User: The target is UPF0306 protein PM1958 from Pasteurella multocida: MHKRVVDFIKKQYLFTLACTENNLPWANAFYYVFDEKENRLIYITGDQTHHAKVLRNNSRVAGTIFVPTKFVPSLQGVQFTGRSSQLFSTQAEQARALYKTEYSHHLIDQLTVWQVELEYVRLVDNSLGLFSTIEWRKGQVVEETDHYA

The starting design is a 78-residue minibinder: QSKRRLRFTEEEFEEAKKLLKEFVEERSGEGSELYELYEEVAKSREKAQQLAFALQMGLLQDDPDIIELSVKTLAAER

Predicted complex (target, then binder):
Amino acid sequence: MHKRVVDFIKKQYLFTLACTENNLPWANAFYYVFDEKENRLIYITGDQTHHAKVLRNNSRVAGTIFVPTKFVPSLQGVQFTGRSSQLFSTQAEQARALYKTEYSHHLIDQLTVWQVELEYVRLVDNSLGLFSTIEWRKGQVVEETDHYA
Amino acid sequence: QSKRRLRFTEEEFEEAKKLLKEFVEERSGEGSELYELYEEVAKSREKAQQLAFALQMGLLQDDPDIIELSVKTLAAER
Repeated sequence: MHKRVVDFIKKQYLFTLACTENNLPWANAFYYVFDEKENRLIYITGDQTHHAKVLRNNSRVAGTIFVPTKFVPSLQGVQFTGRSSQLFSTQAEQARALYKTEYSHHLIDQLTVWQVELEYVRLVDNSLGLFSTIEWRKGQVVEETDHYA
Repeated sequence: QSKRRLRFTEEEFEEAKKLLKEFVEERSGEGSELYELYEEVAKSREKAQQLAFALQMGLLQDDPDIIELSVKTLAAER
């Protein structure tokens, strides 16, 4: 994943996550931590929430991470797609530990821990030039060029 | 621990405390066990700050039960 995309995602803390069941969309905002090593977002939520029930039936998600601005030429944001699932046992313990590197509150050990495995990410960053975007796709192969340099 | 963008201003914190009191009164009634636990938790600035964070999570996630969980958990801490 391009460093500018990584740096933007690591700088933010709140994402909107959209899920769907039977063509019916639903969306909520969550405080997250980015796991750069695994290209995933980690969040916590209540086990009996509507979105948790939806996600157990359909893990396909989309979401956004935007910096609010009235002046669109300064707009920065990420759009993403992926899969969101609840973590258990050792995977949950590892994810909570990572979440605790950025957040320190009592609910981290009281709520269920979830991930978003990122499959597609698109950074919109108009500060790099109007209409500038940088994309990443899971499993994207970067070929080495035979440059004589 | 990280204390990045989740830190409240004094004005935001006072507003969060007002909203929490109103929520607990509406949900359980004045004089209820939950309300009394809330009042005890709210005496500690540190605990009240954590409860204000729980309010934000509950609102963002459409989960008012998070606030009640937070009150009970914080009241049990020493």

What is the site like?

Expert: It spans target strands carrying Phe30, Tyr31, Ile44 and Thr45, a loop around Tyr13, and the stretch from Thr101 to Leu111. All structures and binding effects here are computed predictions, not measurements.

User: Does p.Ser70Gly in the binder improve complementarity with the target?

Expert: No, predicted binding is about unchanged, so the start remains the working design. Binder helix 4 loses its serine hydrogen bond to target His106, and binder Gln50 loses its bonds there too, apparently at little net cost.

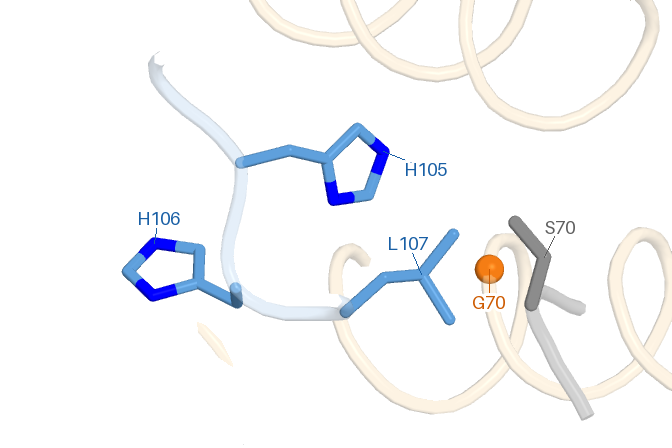
The p.Ser70Gly replacement, old side chain gray and new orange, with target His105, His106 and Leu107 in blue. Only one of the repeated predictions is pictured each time, with dashes for its possible hydrogen bonds; some don't hold up in repeat predictions, and the text doesn't count them.

User: What happens to binding with p.Arg5Lys?

Expert: It is predicted to improve, making this the working design. Both positively charged side chains lie against target Tyr13 from the binder's N-terminal loop, so the contacts don't explain the gain.

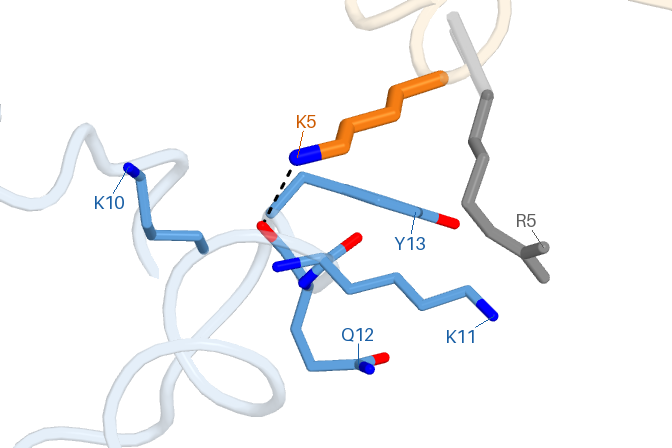
The p.Arg5Lys replacement with target Lys10 through Tyr13.

User: Are p.Lys3Gly and p.Leu69Ser likely to make the binder stickier?

Expert: No, likely less sticky. Binder Lys3 only grazes the target, but Leu69 rests against target Leu107 and Gln110, packing that serine largely loses. Reduced hydrophobic cover may be responsible, though neither replacement is tested alone.

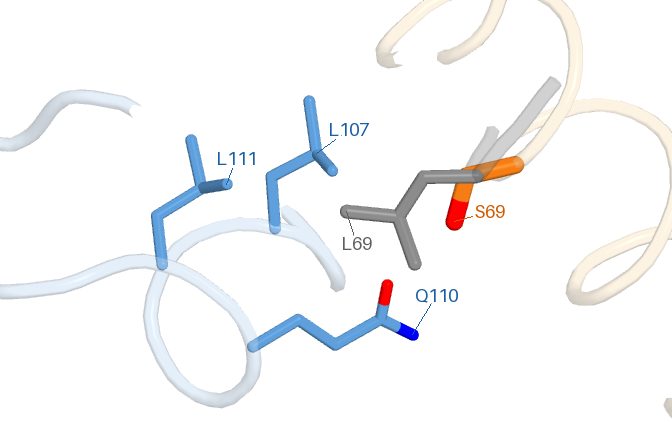
The p.Leu69Ser replacement with target Leu107, Gln110 and Leu111.

User: Is p.Gln56Phe a gain, a loss or neutral for binding?

Expert: Neutral, as modelled, and it isn't kept. This helix 3 position goes from skimming target Tyr31 to packing against it, but binder Leu6 loses that same ring, perhaps cancelling any benefit.

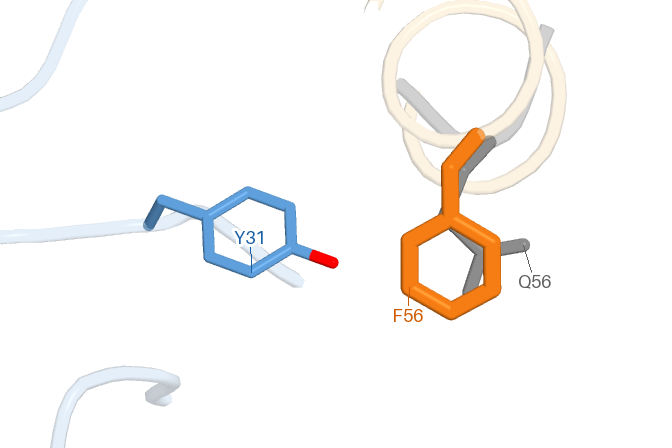
The p.Gln56Phe replacement with target Tyr31.

User: Do p.Arg4Lys, p.Leu6Val, p.Ala42Leu and p.Ser70Ala improve the fit?

Expert: No, predicted binding worsens. Binder Lys4 gains target Tyr103 and Ser104, Val6 retains target Tyr31 and Tyr103, and Ala70 trades target His106 for Leu107. Position 42, in helix 2, stays off the interface. No single culprit emerges.

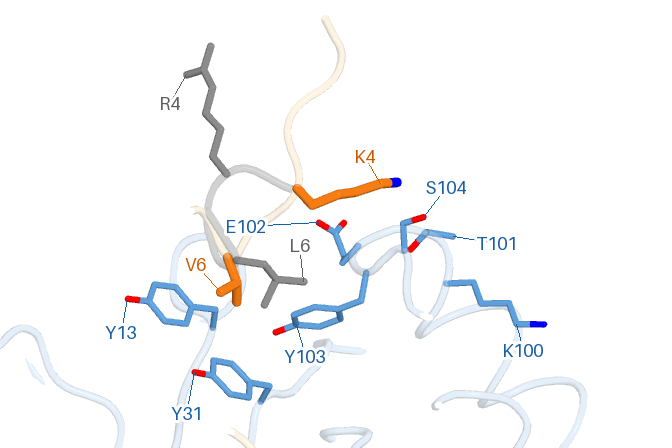
The p.Arg4Lys and p.Leu6Val replacements, old binder overlaid on the new pose, with target Tyr31, Tyr103 and Ser104.

User: What if we go with p.Ser2Ala, p.Leu37Glu, p.Leu60Phe and p.Ser70Gly?

Expert: Binding is expected to weaken. The replacements remove serine hydroxyls bonded to target Glu102 and His106, enlarge a side chain against target Ala29 and Tyr31, and add charge to helix 2 outside the interface. The resulting pose is too uncertain to interpret.

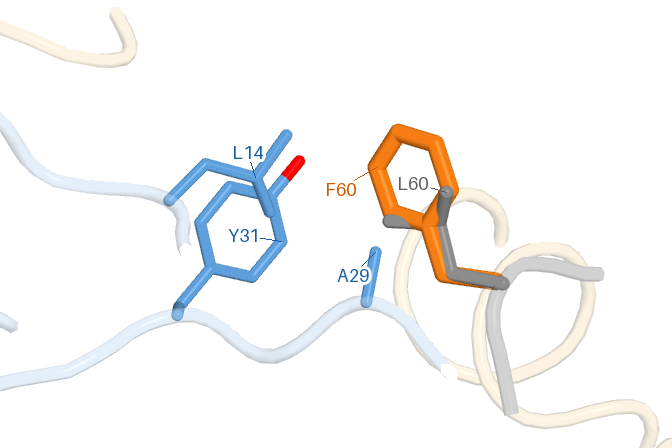
The p.Leu60Phe replacement with target Leu14, Ala29 and Tyr31.

User: Would p.Lys5Arg, p.Leu6Ile, p.Ser70Ala and p.Thr73Ile make it stickier?

Expert: No, it is predicted to be less sticky. Binder Ile6 keeps leucine's partners, but position 5 leaves target Tyr13, and positions 70 and 73 both leave target His106. Undoing the favorable lysine plausibly contributes.

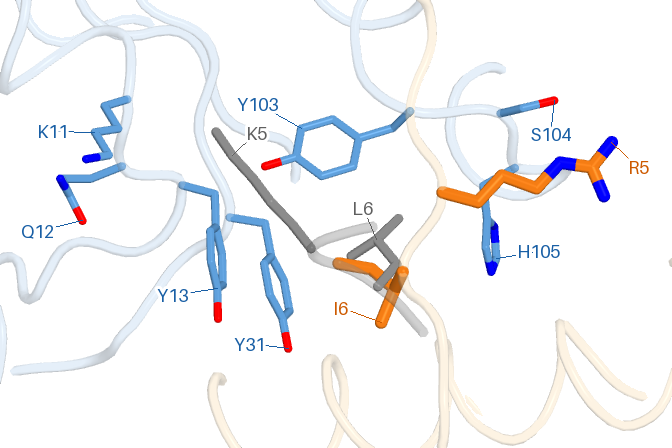
The p.Leu6Ile and p.Lys5Arg replacements with target Tyr13, Tyr31 and Tyr103.

User: Label p.Gln50Glu with p.Thr73Val as gain, loss or neutral.

Expert: A predicted gain, and both enter the working design. Glu50, in binder helix 3, preserves the hydrogen bonds to target His106 and shifts its packing to His105. Binder Val73, like threonine, meets target His106 and Gln110. A carboxylate may suit the histidines, but either replacement could be responsible.

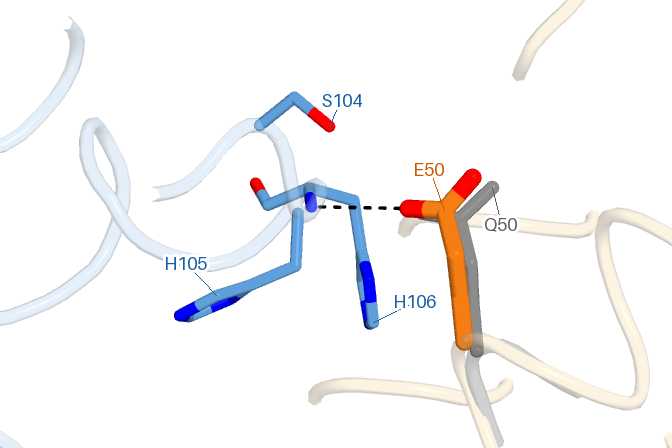
The p.Gln50Glu replacement with target Ser104, His105 and His106.

User: Do p.Lys3Ser and p.Ser70Ala improve complementarity?

Expert: Yes, computed binding improves, and both carry forward. Binder position 3 loses only a glancing contact. Ala70 gives up target His106 but stays against Leu107, a reasonable partner for a methyl group, while binder Glu77 now reaches His106. The credit can't be divided.

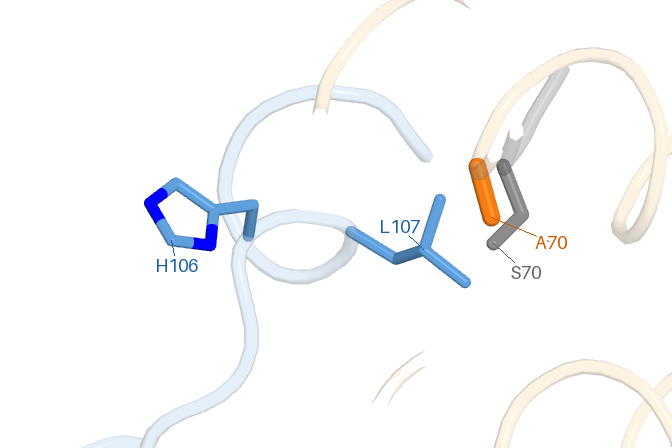
The p.Ser70Ala replacement with target His106 and Leu107.

User: What happens with p.Leu60Phe alone?

Expert: Predicted binding hardly moves, so leucine stays. From helix 3, phenylalanine keeps the backbone hydrogen bond to target Asn28 and the packing against Ala29 and Tyr31. It also reaches target Leu14, without evident benefit.

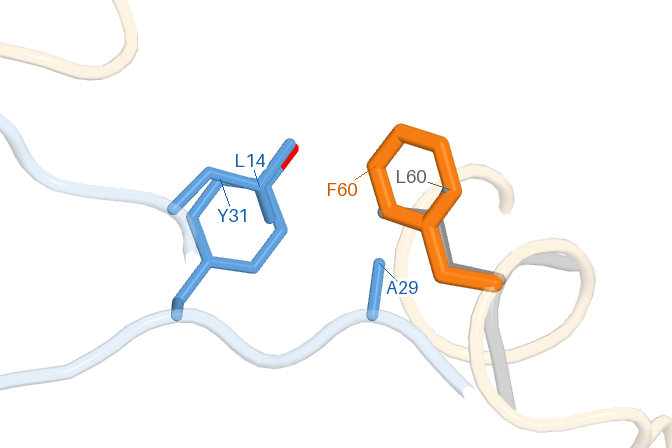
The p.Leu60Phe replacement with target Leu14, Ala29 and Tyr31.

User: Are p.Ser2His and p.Arg4Ser likely to add stickiness?

Expert: No, they are expected to reduce it. Binder His2 gains a backbone bond to target Ser104, while Ser4 loses arginine's faint contact with target Lys11 and Tyr13. Binder Leu60 also slips off target Ala29, but the cause is unclear.

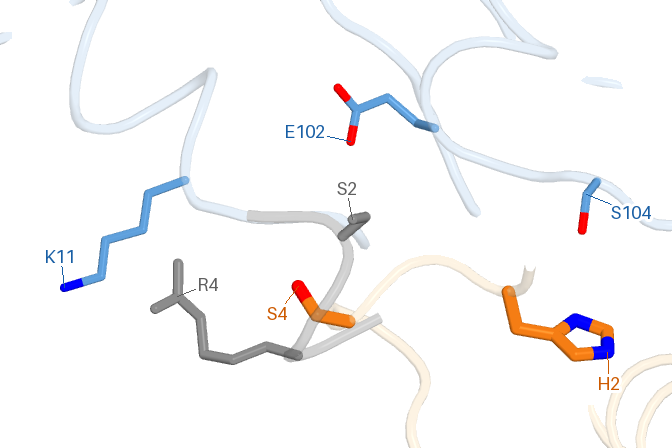
The p.Arg4Ser and p.Ser2His replacements with target Lys11, Glu102 and Ser104.

User: Gain, loss or neutral for p.Ser3Lys with p.Gln61Glu?

Expert: A predicted loss. Binder Lys3 gains packing along target Glu102 to Ser104. In helix 3, Glu61 retains target Phe30 and Thr45 but loses the hydrogen bond to the Ile44 backbone. Glutamine's amide can donate that bond and a carboxylate cannot, a plausible explanation that this pair doesn't isolate.

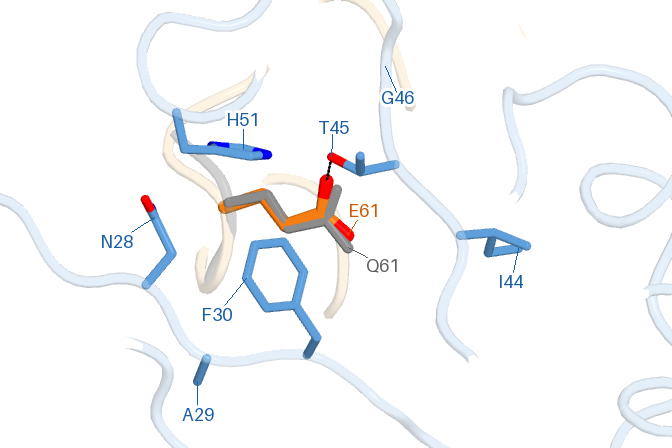
The p.Gln61Glu replacement with target Phe30, Ile44 and Thr45.

User: Does p.Gln61Phe improve the fit?

Expert: No, predicted binding worsens sharply. The ring lies against target Phe30, Ile44 and Thr45 but makes neither of glutamine's hydrogen bonds, and binder Leu60 loses target Asn28 and Ala29. This spot appears to need polar pairing more than bulk.

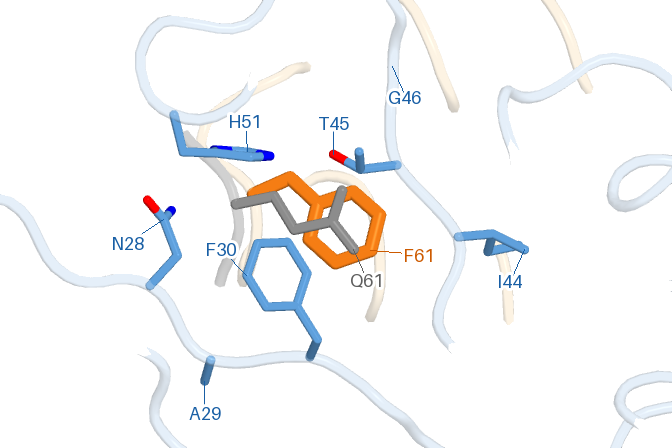
The p.Gln61Phe replacement with target Phe30, Ile44 and Thr45.

User: What happens to binding with p.Arg4Trp and p.Glu77Phe?

Expert: It weakens in the prediction. Binder position 4 moves from brushing target Lys11 and Tyr13 to lying against Tyr103 and His105. Near the binder's C-terminus, Phe77 retains target His106, but Ile66 loses target Leu111. The large rings may shift how the binder sits.

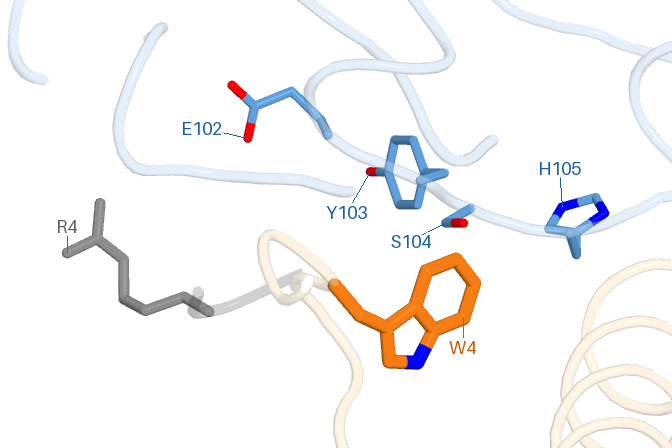
The p.Arg4Trp replacement, old binder overlaid, with target Tyr103 and His105.

User: Would p.Arg4Lys and p.Glu77Leu make it stickier?

Expert: Yes, slightly, by prediction, and both join the working design. Binder Lys4 has no stable partner, Leu77 meets target His106 as glutamate does, and binder Val73 leaves that histidine. These contacts don't clearly explain the small gain.

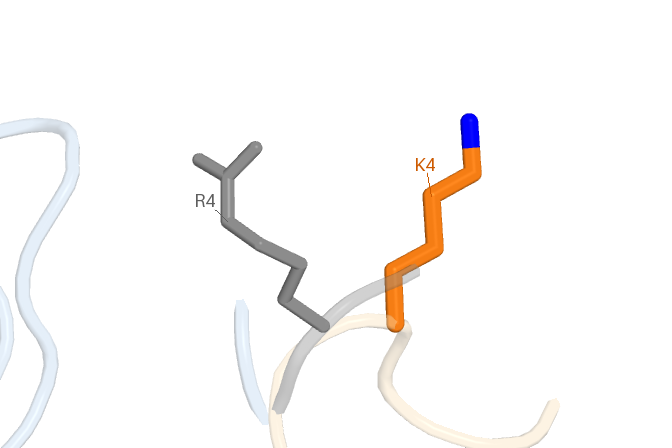
The p.Arg4Lys replacement, old binder overlaid, with no target residue close enough to draw.

User: How would you label p.Gln1Ser, p.Ser2Ala, p.Leu6Val and p.Glu36Lys together?

Expert: A predicted gain, and all carry forward. Binder Ser1 and Ala2 form backbone hydrogen bonds to target Ser104, Val6 adds target Tyr13 to its Tyr31 contact, and binder Lys4 bonds to the backbone of target Thr101 and Glu102. Position 36, in helix 2, remains outside the interface. The N-terminal loop seems better seated, though no replacement earns individual credit.

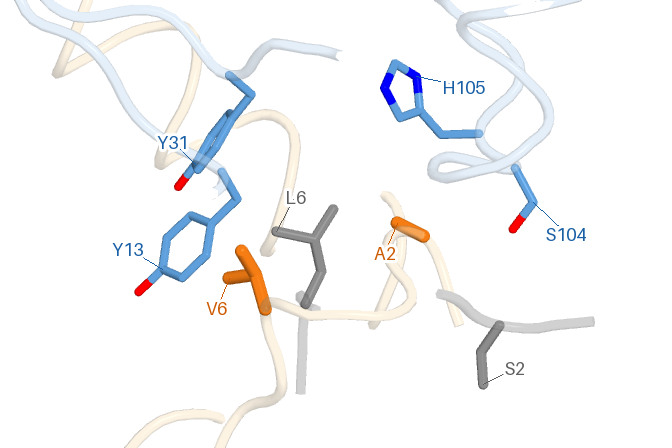
The p.Ser2Ala and p.Leu6Val replacements, old binder overlaid, with target Tyr13, Tyr31, Ser104 and His105.

User: Do p.Glu30Lys, p.Gln56Arg, p.Leu60Phe and p.Ala70Gly improve complementarity?

Expert: No, modelled binding is far worse. Binder Glu30 has no lasting contact, but Gln56 and Leu60 both engage target Tyr31, and Ala70 meets target Leu107. Disturbing both patches may be too much, though there is no reliable new pose to check.

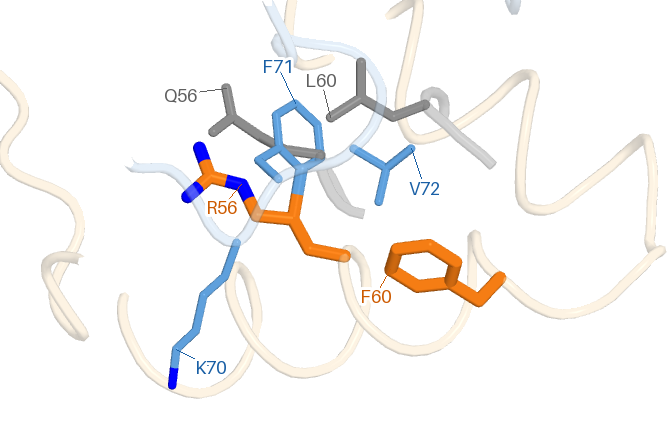
The p.Leu60Phe and p.Gln56Arg replacements, old binder overlaid, with target Lys70, Phe71 and Val72.

User: What if we go with p.Ala2Arg and p.Gln56Val?

Expert: Predicted binding gets weaker. Binder Arg2 loses alanine's backbone bond to target Ser104 and its packing against His105, and neighboring loop contacts disappear. Binder Val56 still touches target Tyr31 but loses the hydrogen bond. Either change could matter.

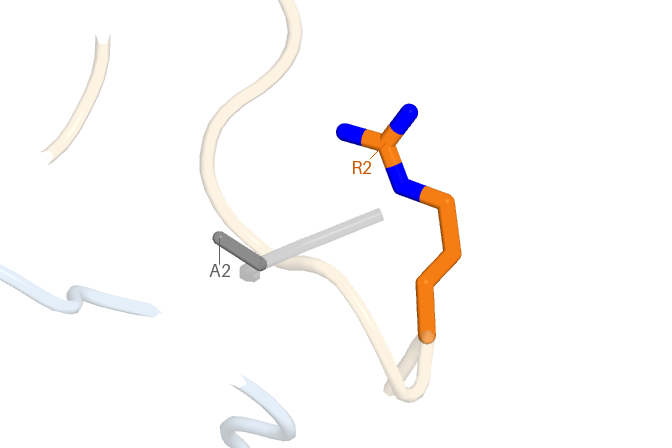
The p.Ala2Arg replacement, old binder overlaid, with no target residue close enough to draw.

User: Which design is best overall?

Expert: The working design, predicted to bind far better than the start and with a confidently modelled interface: SASKKVRFTEEEFEEAKKLLKEFVEERSGEGSELYKLYEEVAKSREKAQELAFALQMGLLQDDPDIIELAVKVLAALR

It carries p.Gln1Ser, p.Ser2Ala, p.Lys3Ser, p.Arg4Lys, p.Arg5Lys, p.Leu6Val, p.Glu36Lys, p.Gln50Glu, p.Ser70Ala, p.Thr73Val and p.Glu77Leu.

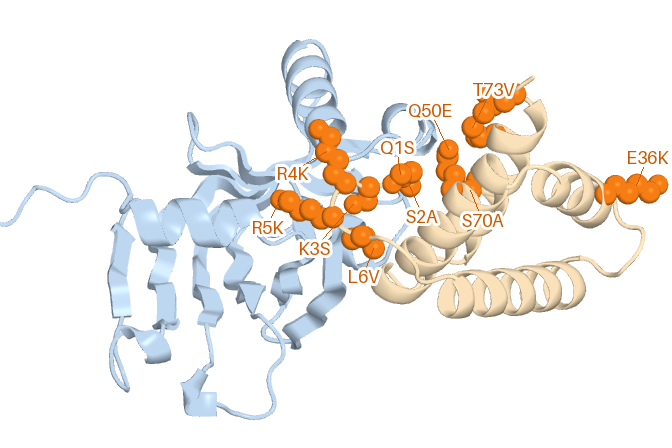
The final complex, target pale blue and binder pale orange, with changed side chains as orange spheres.

User: What does this target want from a binder?

Expert: In binder helix 3, the predictions favor glutamine at 61, hydrogen-bonded to target Ile44 and Thr45. Hydrophobic binder residues Phe53, Met57 and Leu60 surround target Tyr31, Gln56 bonds to it, and Glu50 meets target His105 and His106.

In the N-terminal loop, they favor small residues at 1 to 3, lysines at 4 and 5, and valine at 6, although only Lys5 is supported by a lone replacement. From helix 4 onward, they favor nonpolar Ile66, Leu69, Ala70, Val73 and Leu77 over target His106, Leu107, Gln110 and Leu111.

They most clearly disfavor phenylalanine at binder position 61. Combined replacements also caution against glutamate there, serine at 69 and large side chains at 2. Phenylalanine alone at 56 or 60 adds local contact without improving predicted binding.